Engineer: The target is a DUF982 domain-containing protein from Rhizobium: MTSQKQIEGTWSEPVFVQVGMNAPEAVGGASEALEFLANRWKGSRREHAFAREICAAAVSGHVSQETARKAFIQAADEARMSTCAPQGRS

The starting binder is an antibody Fv, numbered sequentially along each chain: VH: QVQLKESGPGLVAPSQSLSITCTVSGFSLTDVGINWVRQPPGKGLEWLGMISDGGSTAYNSALKSRLSISKDNSKSQVFLKMNSLHTDDTARYYCARQDIDDRMYWGQGTTLTVSS VL: DIQMTQSPASLSASVGETVTITCRASGNVGHYLAWYQQKQGKSPQLLVYYALLLADGVPSRFSGSGSGTQYSLKINSLQPEDFGSYYCQHLYSTPYTFGGGTKLEIK

Predicted complex (target, then binder):
């Protein structure tokens, strides 16, 4: 039987992002990153265009997940959405 | 640990041919492409050619008639051959691994001197 | 074939200054552009790939920018260890040509 272990998220360490006053969210792979960039992004479209292209390429297998993670972190940092992992409550 | 090491003849006379071997470890040649780059003394970097993971080759347009790149996947070796050497071919010759993200990881290079 | 025009060819700057090196491509190379640092007597080392991403272990004072045909490498707060030569390379299509290089000297 095919395992259901092919799970969302292929990053060994998730990236935590925070939009405004909301609780931090974990992003665990290029597919989740692409969804966040498309649906939750508050910065300008130019700031995230590169990250969207790279994450989409990673979903298609043309770029590594590691590179997609780096591109997503860079976009999140520039938009001031990166944060640390939640502590003491998780 | 990713490593690339070039080895070649060091000194060759004009009009002769060059053969340089790039020996790699820490990765498989079936997974990545290998590029060849040279640098004449005191000058910039010049791309020579590459061989893909699948064995397809591409070459510098100006040097194409004199270059040949091949590999032996089982021996982890890539070969650069250049015919009809000139003194202008004096340079340090590098091989570099090109990963899926187009990142280049360079060997230490080996020096070729073309002199009579 | 796509040619890379890199400027300046040489540059002198003091520790603590910010410098910018530029590359212009003769055709659109998208984000397929790398920057390398080469210290005297050493192999080139990757600084930036895909025009914008820092290679592992590269200090955050380095940054790449640009797209299309115009690209820049910026070094903030120049340190003594940053002297050496810098090269751009496109990886859009073979041949993967390099810029002519920039020699950075610290005053």
């Amino acid at each position: 039987m095919t395992s259901q272990k092919q799970i969302e998220g292929t990053w060994s360490e998730p990236v935590f992002v925070q939009v405004g006053m909301n609780a931090p969210e974990a992003v665990g792979g290029a597919s989740e990153a692409l969804e966040f960039l498309a649906n939750r992004w508050k910065g300008s479209r130019r700031e995230h265009a590169f990250a969207r292209e790279i994450c989409a390429a990673a979903v298609s297998g043309h770029v590594s997940q590691e590179t997609a993670r780096k591109a997503f972190i860079q976009a999140a940092d520039e938009a001031r959405m990166s944060t640390c992992a939640p502590q003491g409550r998780s | 640990q990713v490593q690339l090491k070039e080895s070649g003849p060091g000194l060759v006379a004009p009009s002769q041919s060059l053969s340089i071997t790039c020996t790699v470890s820490g990765f498989s040649l079936t997974d990545v492409g290998i590029n060849w780059v040279r640098q004449p003394p005191g000058k910039g970097l010049e791309w020579l050619g590459m061989i893909s993971d699948g064995g397809s080759t591409a070459y510098n347009s100006a040097l194409k008639s004199r270059l040949s790149i091949s590999k032996d996947n089982s021996k982890s070796q890539v070969f650069l051959k250049m015919n009809s050497l000139h003194t202008d071919d004096t340079a340090r010759y590098y091989c570099a691994r090109q990963d899926i993200d187009d990142r280049m990881y360079w060997g230490q290079g080996t020096t070729l001197t073309v002199s009579s | 074939d796509i040619q890379m025009t890199q400027s300046p060819a040489s540059l002198s700057a003091s520790v603590g200054e910010t410098v910018t090196i530029t590359c212009r491509a003769s055709g659109n190379v998208g984000h397929y552009l790398a920057w390398y640092q080469q210290k005297q007597g050493k192999s080139p080392q990757l600084l930036v790939y895909y025009a914008l991403l820092l290679a592992d272990g590269v200090p955050s004072r380095f940054s790449g920018s640009g797209s299309g045909t115009q690209y820049s490498l910026k070094i903030n707060s120049l340190q003594p260890e940053d002297f050496g030569s810098y090269y751009c390379q496109h990886l859009y299509s073979t041949p993967y040509t390099f810029g002519g290089g920039t020699k950075l000297e610290i005053k």

How does it sit?

Analyst: All structures and binding changes here are computed, and none is confirmed by measurement. In heavy CDR3, I100 rests against target H62, D101 hydrogen-bonds to S64 and T67, and R103 forms a salt bridge with E66 while lying near the like-charged K70.

Light H31, Y50, L52 and L53 gather around target F50, with Y50 also reaching I54, V63 and T67. Light Y49, a framework residue, hydrogen-bonds to T67. The light L54 backbone hydrogen-bonds to K70, and light D56 pairs with that lysine, close to the acidic E66.

Engineer: Take heavy D101→H with light L52→F, L54→E and D56→H, changing partners of target S64, T67, F50 and K70. Would this variant lose grip?

Analyst: Yes, its predicted grip loosens sharply, and no reliable pose emerges. Disrupting the D101 hydrogen bonds may contribute, but the four substitutions cannot be separated.

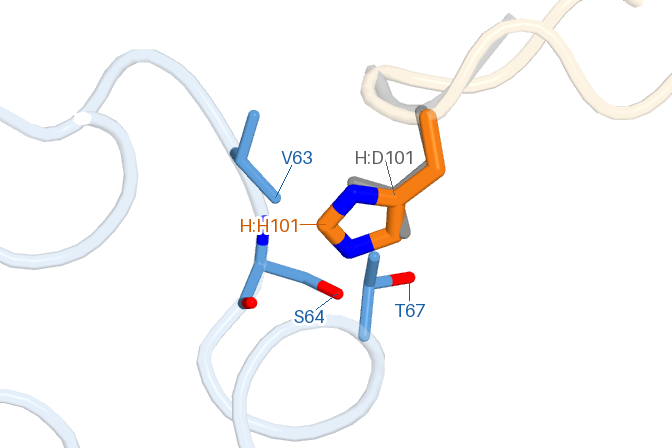
Heavy D101→H is overlaid near target V63, S64 and T67, with the old side chain gray, the new one orange and the target blue. Dashes in these pictures mark polar contacts in a single prediction; the discussion ignores those that don't recur across predictions.

Engineer: Do heavy D101→V and R103→E with light Y49→F and L53→V impair binding? The originals touch target S64, T67, E66 and F50.

Analyst: Yes, predicted binding is badly impaired, and the placement is uncertain. Valine and phenylalanine lack the side-chain groups that hydrogen-bonded to T67, and glutamate could repel E66. Any of these might matter.

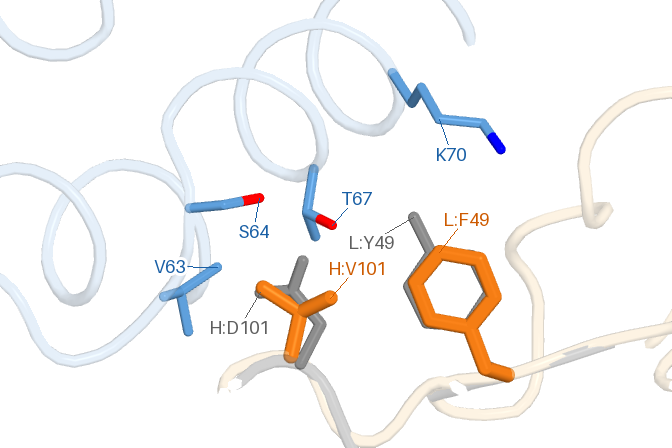
Heavy D101→V and light Y49→F are overlaid near target S64, T67 and K70.

Engineer: Light L54 bonds to target K70 through its backbone. After L54→F alone, does binding go down?

Analyst: Yes, it drops steeply in the prediction, leaving no dependable pose. A backbone bond needs no particular side chain, so that contact doesn't explain it. Perhaps the ring disturbs light CDR2.

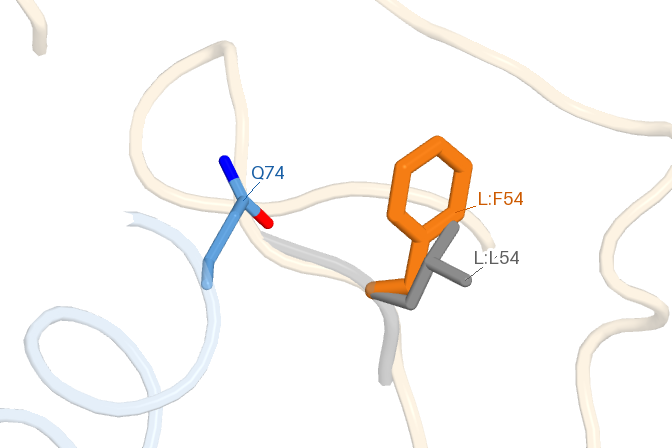
Light L54→F is overlaid near target Q74.

Engineer: Which direction does binding move with light Y49→L and D56→N, which contact target T67 and K70 respectively?

Analyst: Far downward, computationally, with no settled pose. The variant gives up both an aromatic hydrogen-bond donor and a salt-bridging charge, and their shares are unknown. The starting design remains the incumbent.

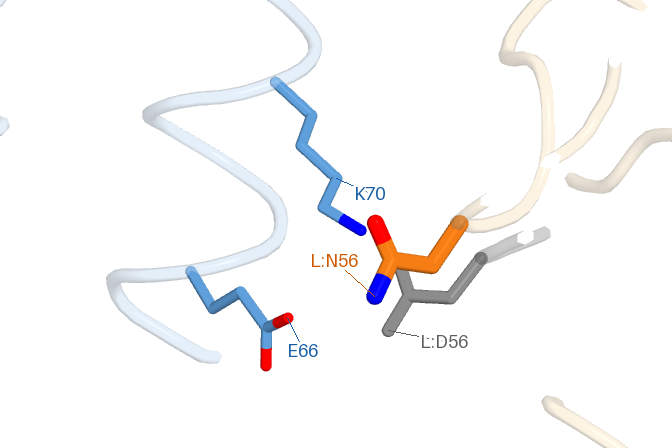
Light D56→N is shown with target E66 and K70.

Engineer: How does binding shift, if at all, with heavy D53→S and light V29→I, H31→Y and L52→H? The first two have no steady contact; the others lie against target F50.

Analyst: Predicted binding shifts upward, and all four carry forward into the new incumbent. The pose moves. Light Y31 covers F50 and E53, while light H52 keeps F50, hydrogen-bonds to E47 and makes a backbone-mediated bond with Q74. Rings with polar groups plausibly suit a hydrophobic spot edged by glutamates, though no substitution is isolated.

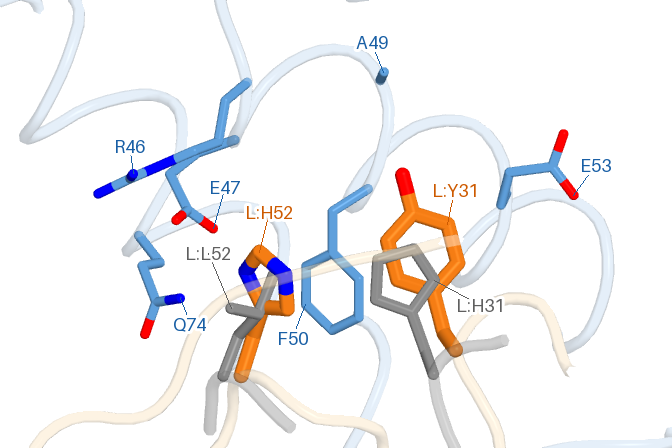
Light L52→H and H31→Y are shown with target E47, F50, E53 and Q74.

Engineer: Heavy I100 now only grazes target G61, H62 and S64, and heavy R103 still pairs with E66. Is I100→L with R103→T neutral?

Analyst: No, it is predicted to be highly detrimental, and no convincing pose forms. Threonine cannot replace the salt bridge, a possible cause, although leucine may contribute.

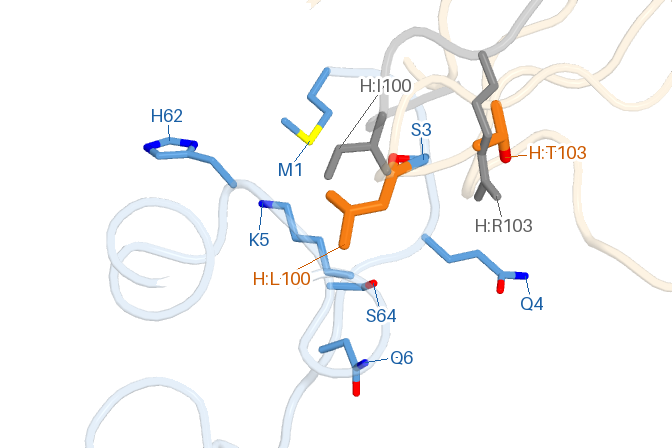
Heavy I100→L and R103→T are shown with target H62, S64 and residues near the target's N-terminus.

Engineer: Light Y49 contacts target T67, and light Y50 spans F50, I54, V63 and T67. Would Y49→F with Y50→K lose grip?

Analyst: Yes, the modelled grip is far looser, without a trustworthy pose. Lysine brings charge to a largely hydrophobic patch, which probably costs something, but the Y49 hydroxyl goes too.

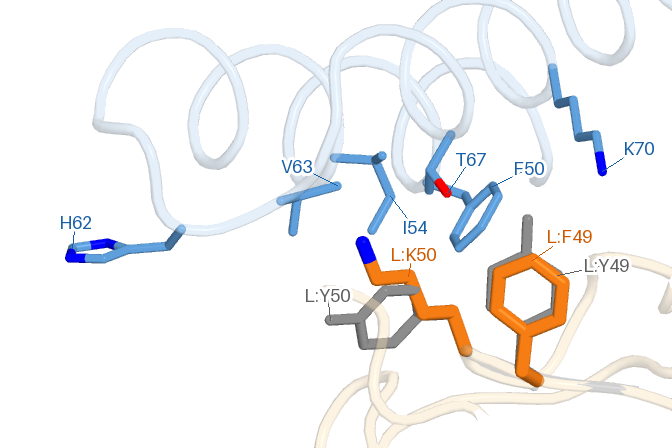
Light Y50→K and Y49→F are overlaid near target F50, I54, V63 and T67.

Engineer: Does heavy R103→F alone impair binding? The arginine sits by target E66 and K70.

Analyst: Yes, severely in the prediction, and the pose is unresolved. The E66 salt bridge seems worth more than any relief from repulsion with K70. That also fits the variants with glutamate and threonine here.

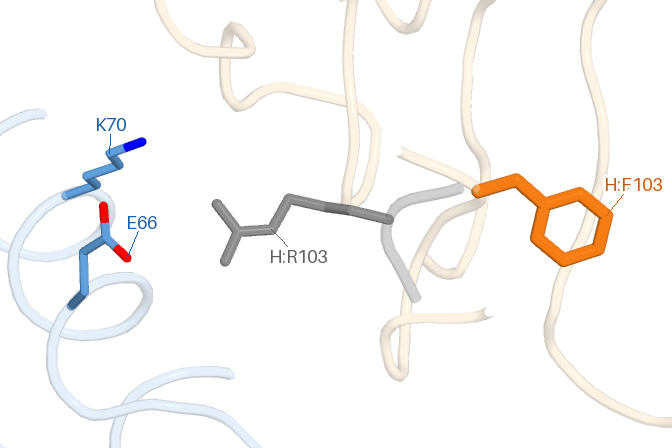
Heavy R103→F is overlaid near target E66 and K70.

Engineer: Heavy D102 has no steady contact, and light D56 pairs with target K70 near E66. After heavy D102→N and light D56→E, does binding go down?

Analyst: No, predicted binding goes up, and both substitutions join the incumbent. Light E56 only brushes K70, losing the salt bridge but also the closeness to E66. Less repulsion near that glutamate could help, through either substitution.

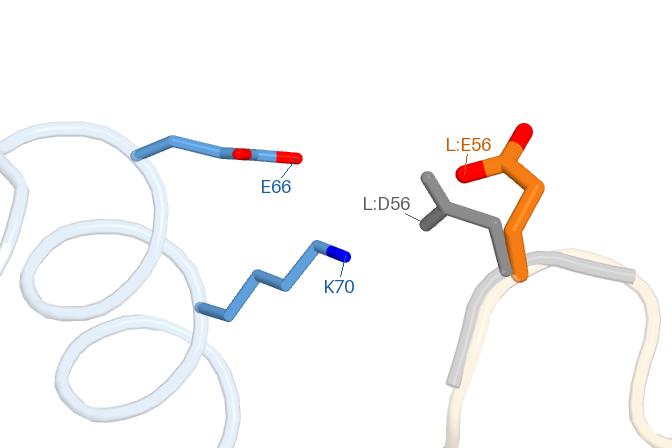
Light D56→E is shown with target E66 and K70.

Engineer: Which way does binding move with heavy S53→D and D99→N plus light Y32→A and E56→D? Only E56 touches the target, faintly, at K70.

Analyst: Downward, by prediction, so the incumbent stays. Light D56 regains both the K70 salt bridge and its unfavorable neighbor E66. Light L53 picks up A71, while light Y49 loses its hydrogen bond to T67. Restoring a salt bridge is apparently not enough to offset the rest.

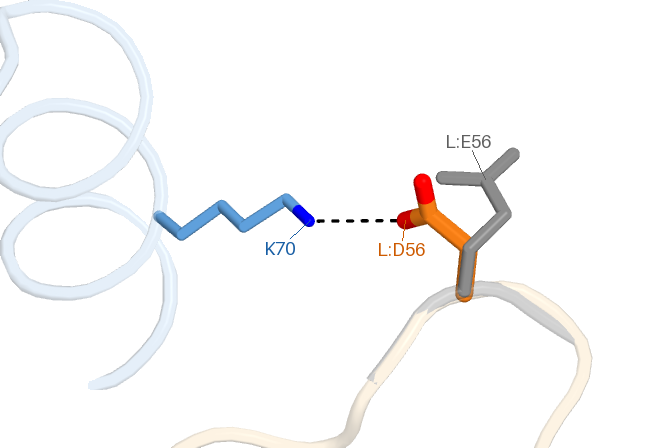
Light E56→D is shown with target K70.

Engineer: Heavy I100 rests on target H62, and light Y31 on F50 and E53. How does binding shift with I100→V and Y31→F?

Analyst: Predicted binding hardly shifts, and neither is kept. Light F31 holds both contacts and adds I54 and V63, light L53 gains A71, and heavy V100 merely skims H62 and S64. The Y31 hydroxyl looks dispensable, although gains and losses could be cancelling.

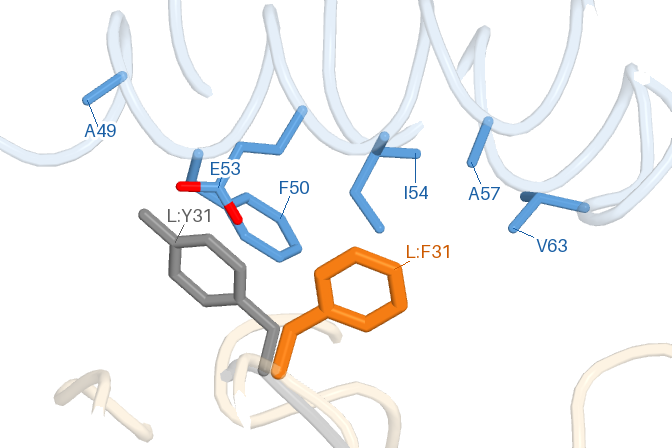
Light Y31→F is shown with target F50, E53, I54 and V63.

Engineer: Light Y32 has no steady target contact. Is Y32→Q neutral?

Analyst: No, it is predicted to be beneficial, and this variant becomes the incumbent. Glutamine makes no steady contact either. Heavy I100 gains V63, while light Y49 loses its hydrogen bond to T67 and light Y50 its contact there. The effect is presumably indirect, and the contacts don't account for it.

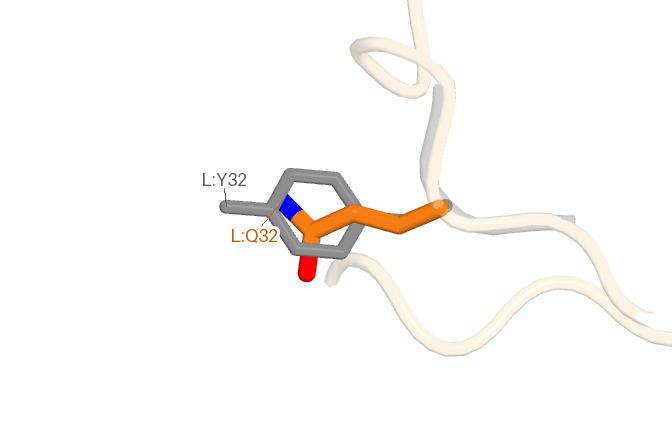
Light Y32→Q is shown, with no target residue close enough to draw.

Engineer: Would heavy D101→I with light Y31→I, H52→V and L54→D lose grip? D101 bonds to target S64 and T67 near E66, Y31 covers F50 and E53, H52 meets E47, F50 and Q74, and L54 grazes K70.

Analyst: Yes, the expected grip weakens greatly, with no credible pose. Two rings leave F50 and two hydrogen-bonding side chains turn hydrophobic, so several causes are plausible.

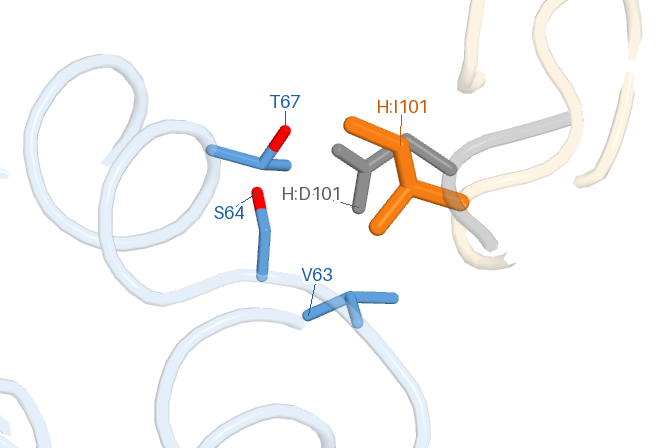
Heavy D101→I is overlaid near target V63, S64 and T67.

Engineer: Do light Y31→N and Y49→F impair binding? These tyrosines lie against target F50 and E53, and T67, respectively.

Analyst: Yes, predicted binding is greatly impaired. Light N31 keeps F50 and hydrogen-bonds to E53, while F49 trades T67 for K70. Light L53 gains A71, the L54 backbone bonds to K70, and heavy R103 no longer sits near K70. Those gains may not repay the lost ring at 31 or the changed packing at 49.

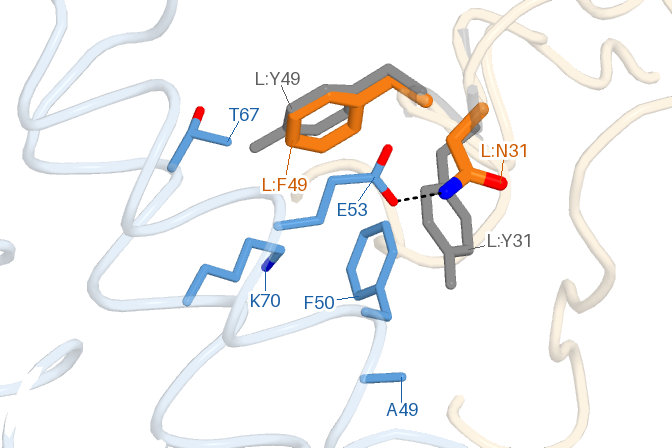
Light Y31→N and Y49→F are shown with target F50, E53, T67 and K70.

Engineer: Light Y31 covers target F50 and E53, and light H52 engages E47, F50 and Q74. After Y31→H and H52→L, does binding go down?

Analyst: Yes, far down in the prediction. Light H31 touches F50 and hydrogen-bonds to E53, but L52 retains only F50. Bonds return from light Y49 to T67 and the L54 backbone to K70, and heavy R103 is again clear of K70. Reverting this pair suggests that at least one of Y31 and H52 matters considerably.

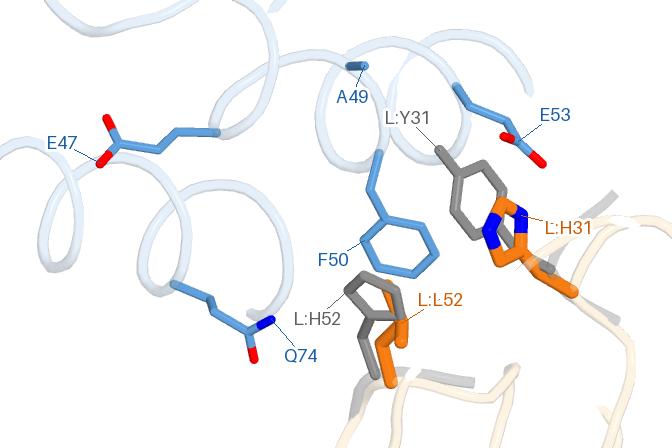
Light Y31→H and H52→L are shown with target E47, F50, E53 and Q74.

Engineer: Which design comes out best?

Analyst: The incumbent with heavy D53→S and D102→N and light V29→I, H31→Y, Y32→Q, L52→H and D56→E: VH: QVQLKESGPGLVAPSQSLSITCTVSGFSLTDVGINWVRQPPGKGLEWLGMISSGGSTAYNSALKSRLSISKDNSKSQVFLKMNSLHTDDTARYYCARQDIDNRMYWGQGTTLTVSS VL: DIQMTQSPASLSASVGETVTITCRASGNIGYQLAWYQQKQGKSPQLLVYYAHLLAEGVPSRFSGSGSGTQYSLKINSLQPEDFGSYYCQHLYSTPYTFGGGTKLEIK

Its predicted binding is far better than the start's, with moderate confidence in the interface.

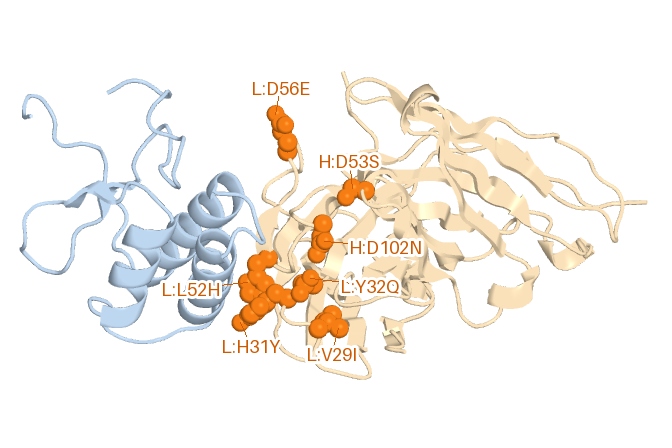
The final complex shows the target pale blue, the binder pale orange and the substituted side chains as orange spheres.

Engineer: What does this target want from a binder?

Analyst: The predictions favor rings around its helical F50: tyrosine or perhaps phenylalanine at light 31, and histidine at light 52, which also reaches E47. Light L53 adds nonpolar contact with F50 and K70, light Y50 covers I54 and V63, and light Y49 rests on T67.

The target's H62–S64 loop and the following helix suit hydrophobic heavy I100, hydrogen-bonding heavy D101 and positively charged heavy R103 opposite E66. Away from close contact, glutamine is favored over tyrosine at light 32, and glutamate tentatively over aspartate at light 56.

The clearest things to avoid are phenylalanine at heavy 103 or light 54, each predicted to be harmful alone. Replacing heavy D101 or light Y49 or Y50, or putting small side chains at light 31, also looks unfavorable, though only in combination with other substitutions. Extra hydrogen bonds or salt bridges do not by themselves secure better predicted binding.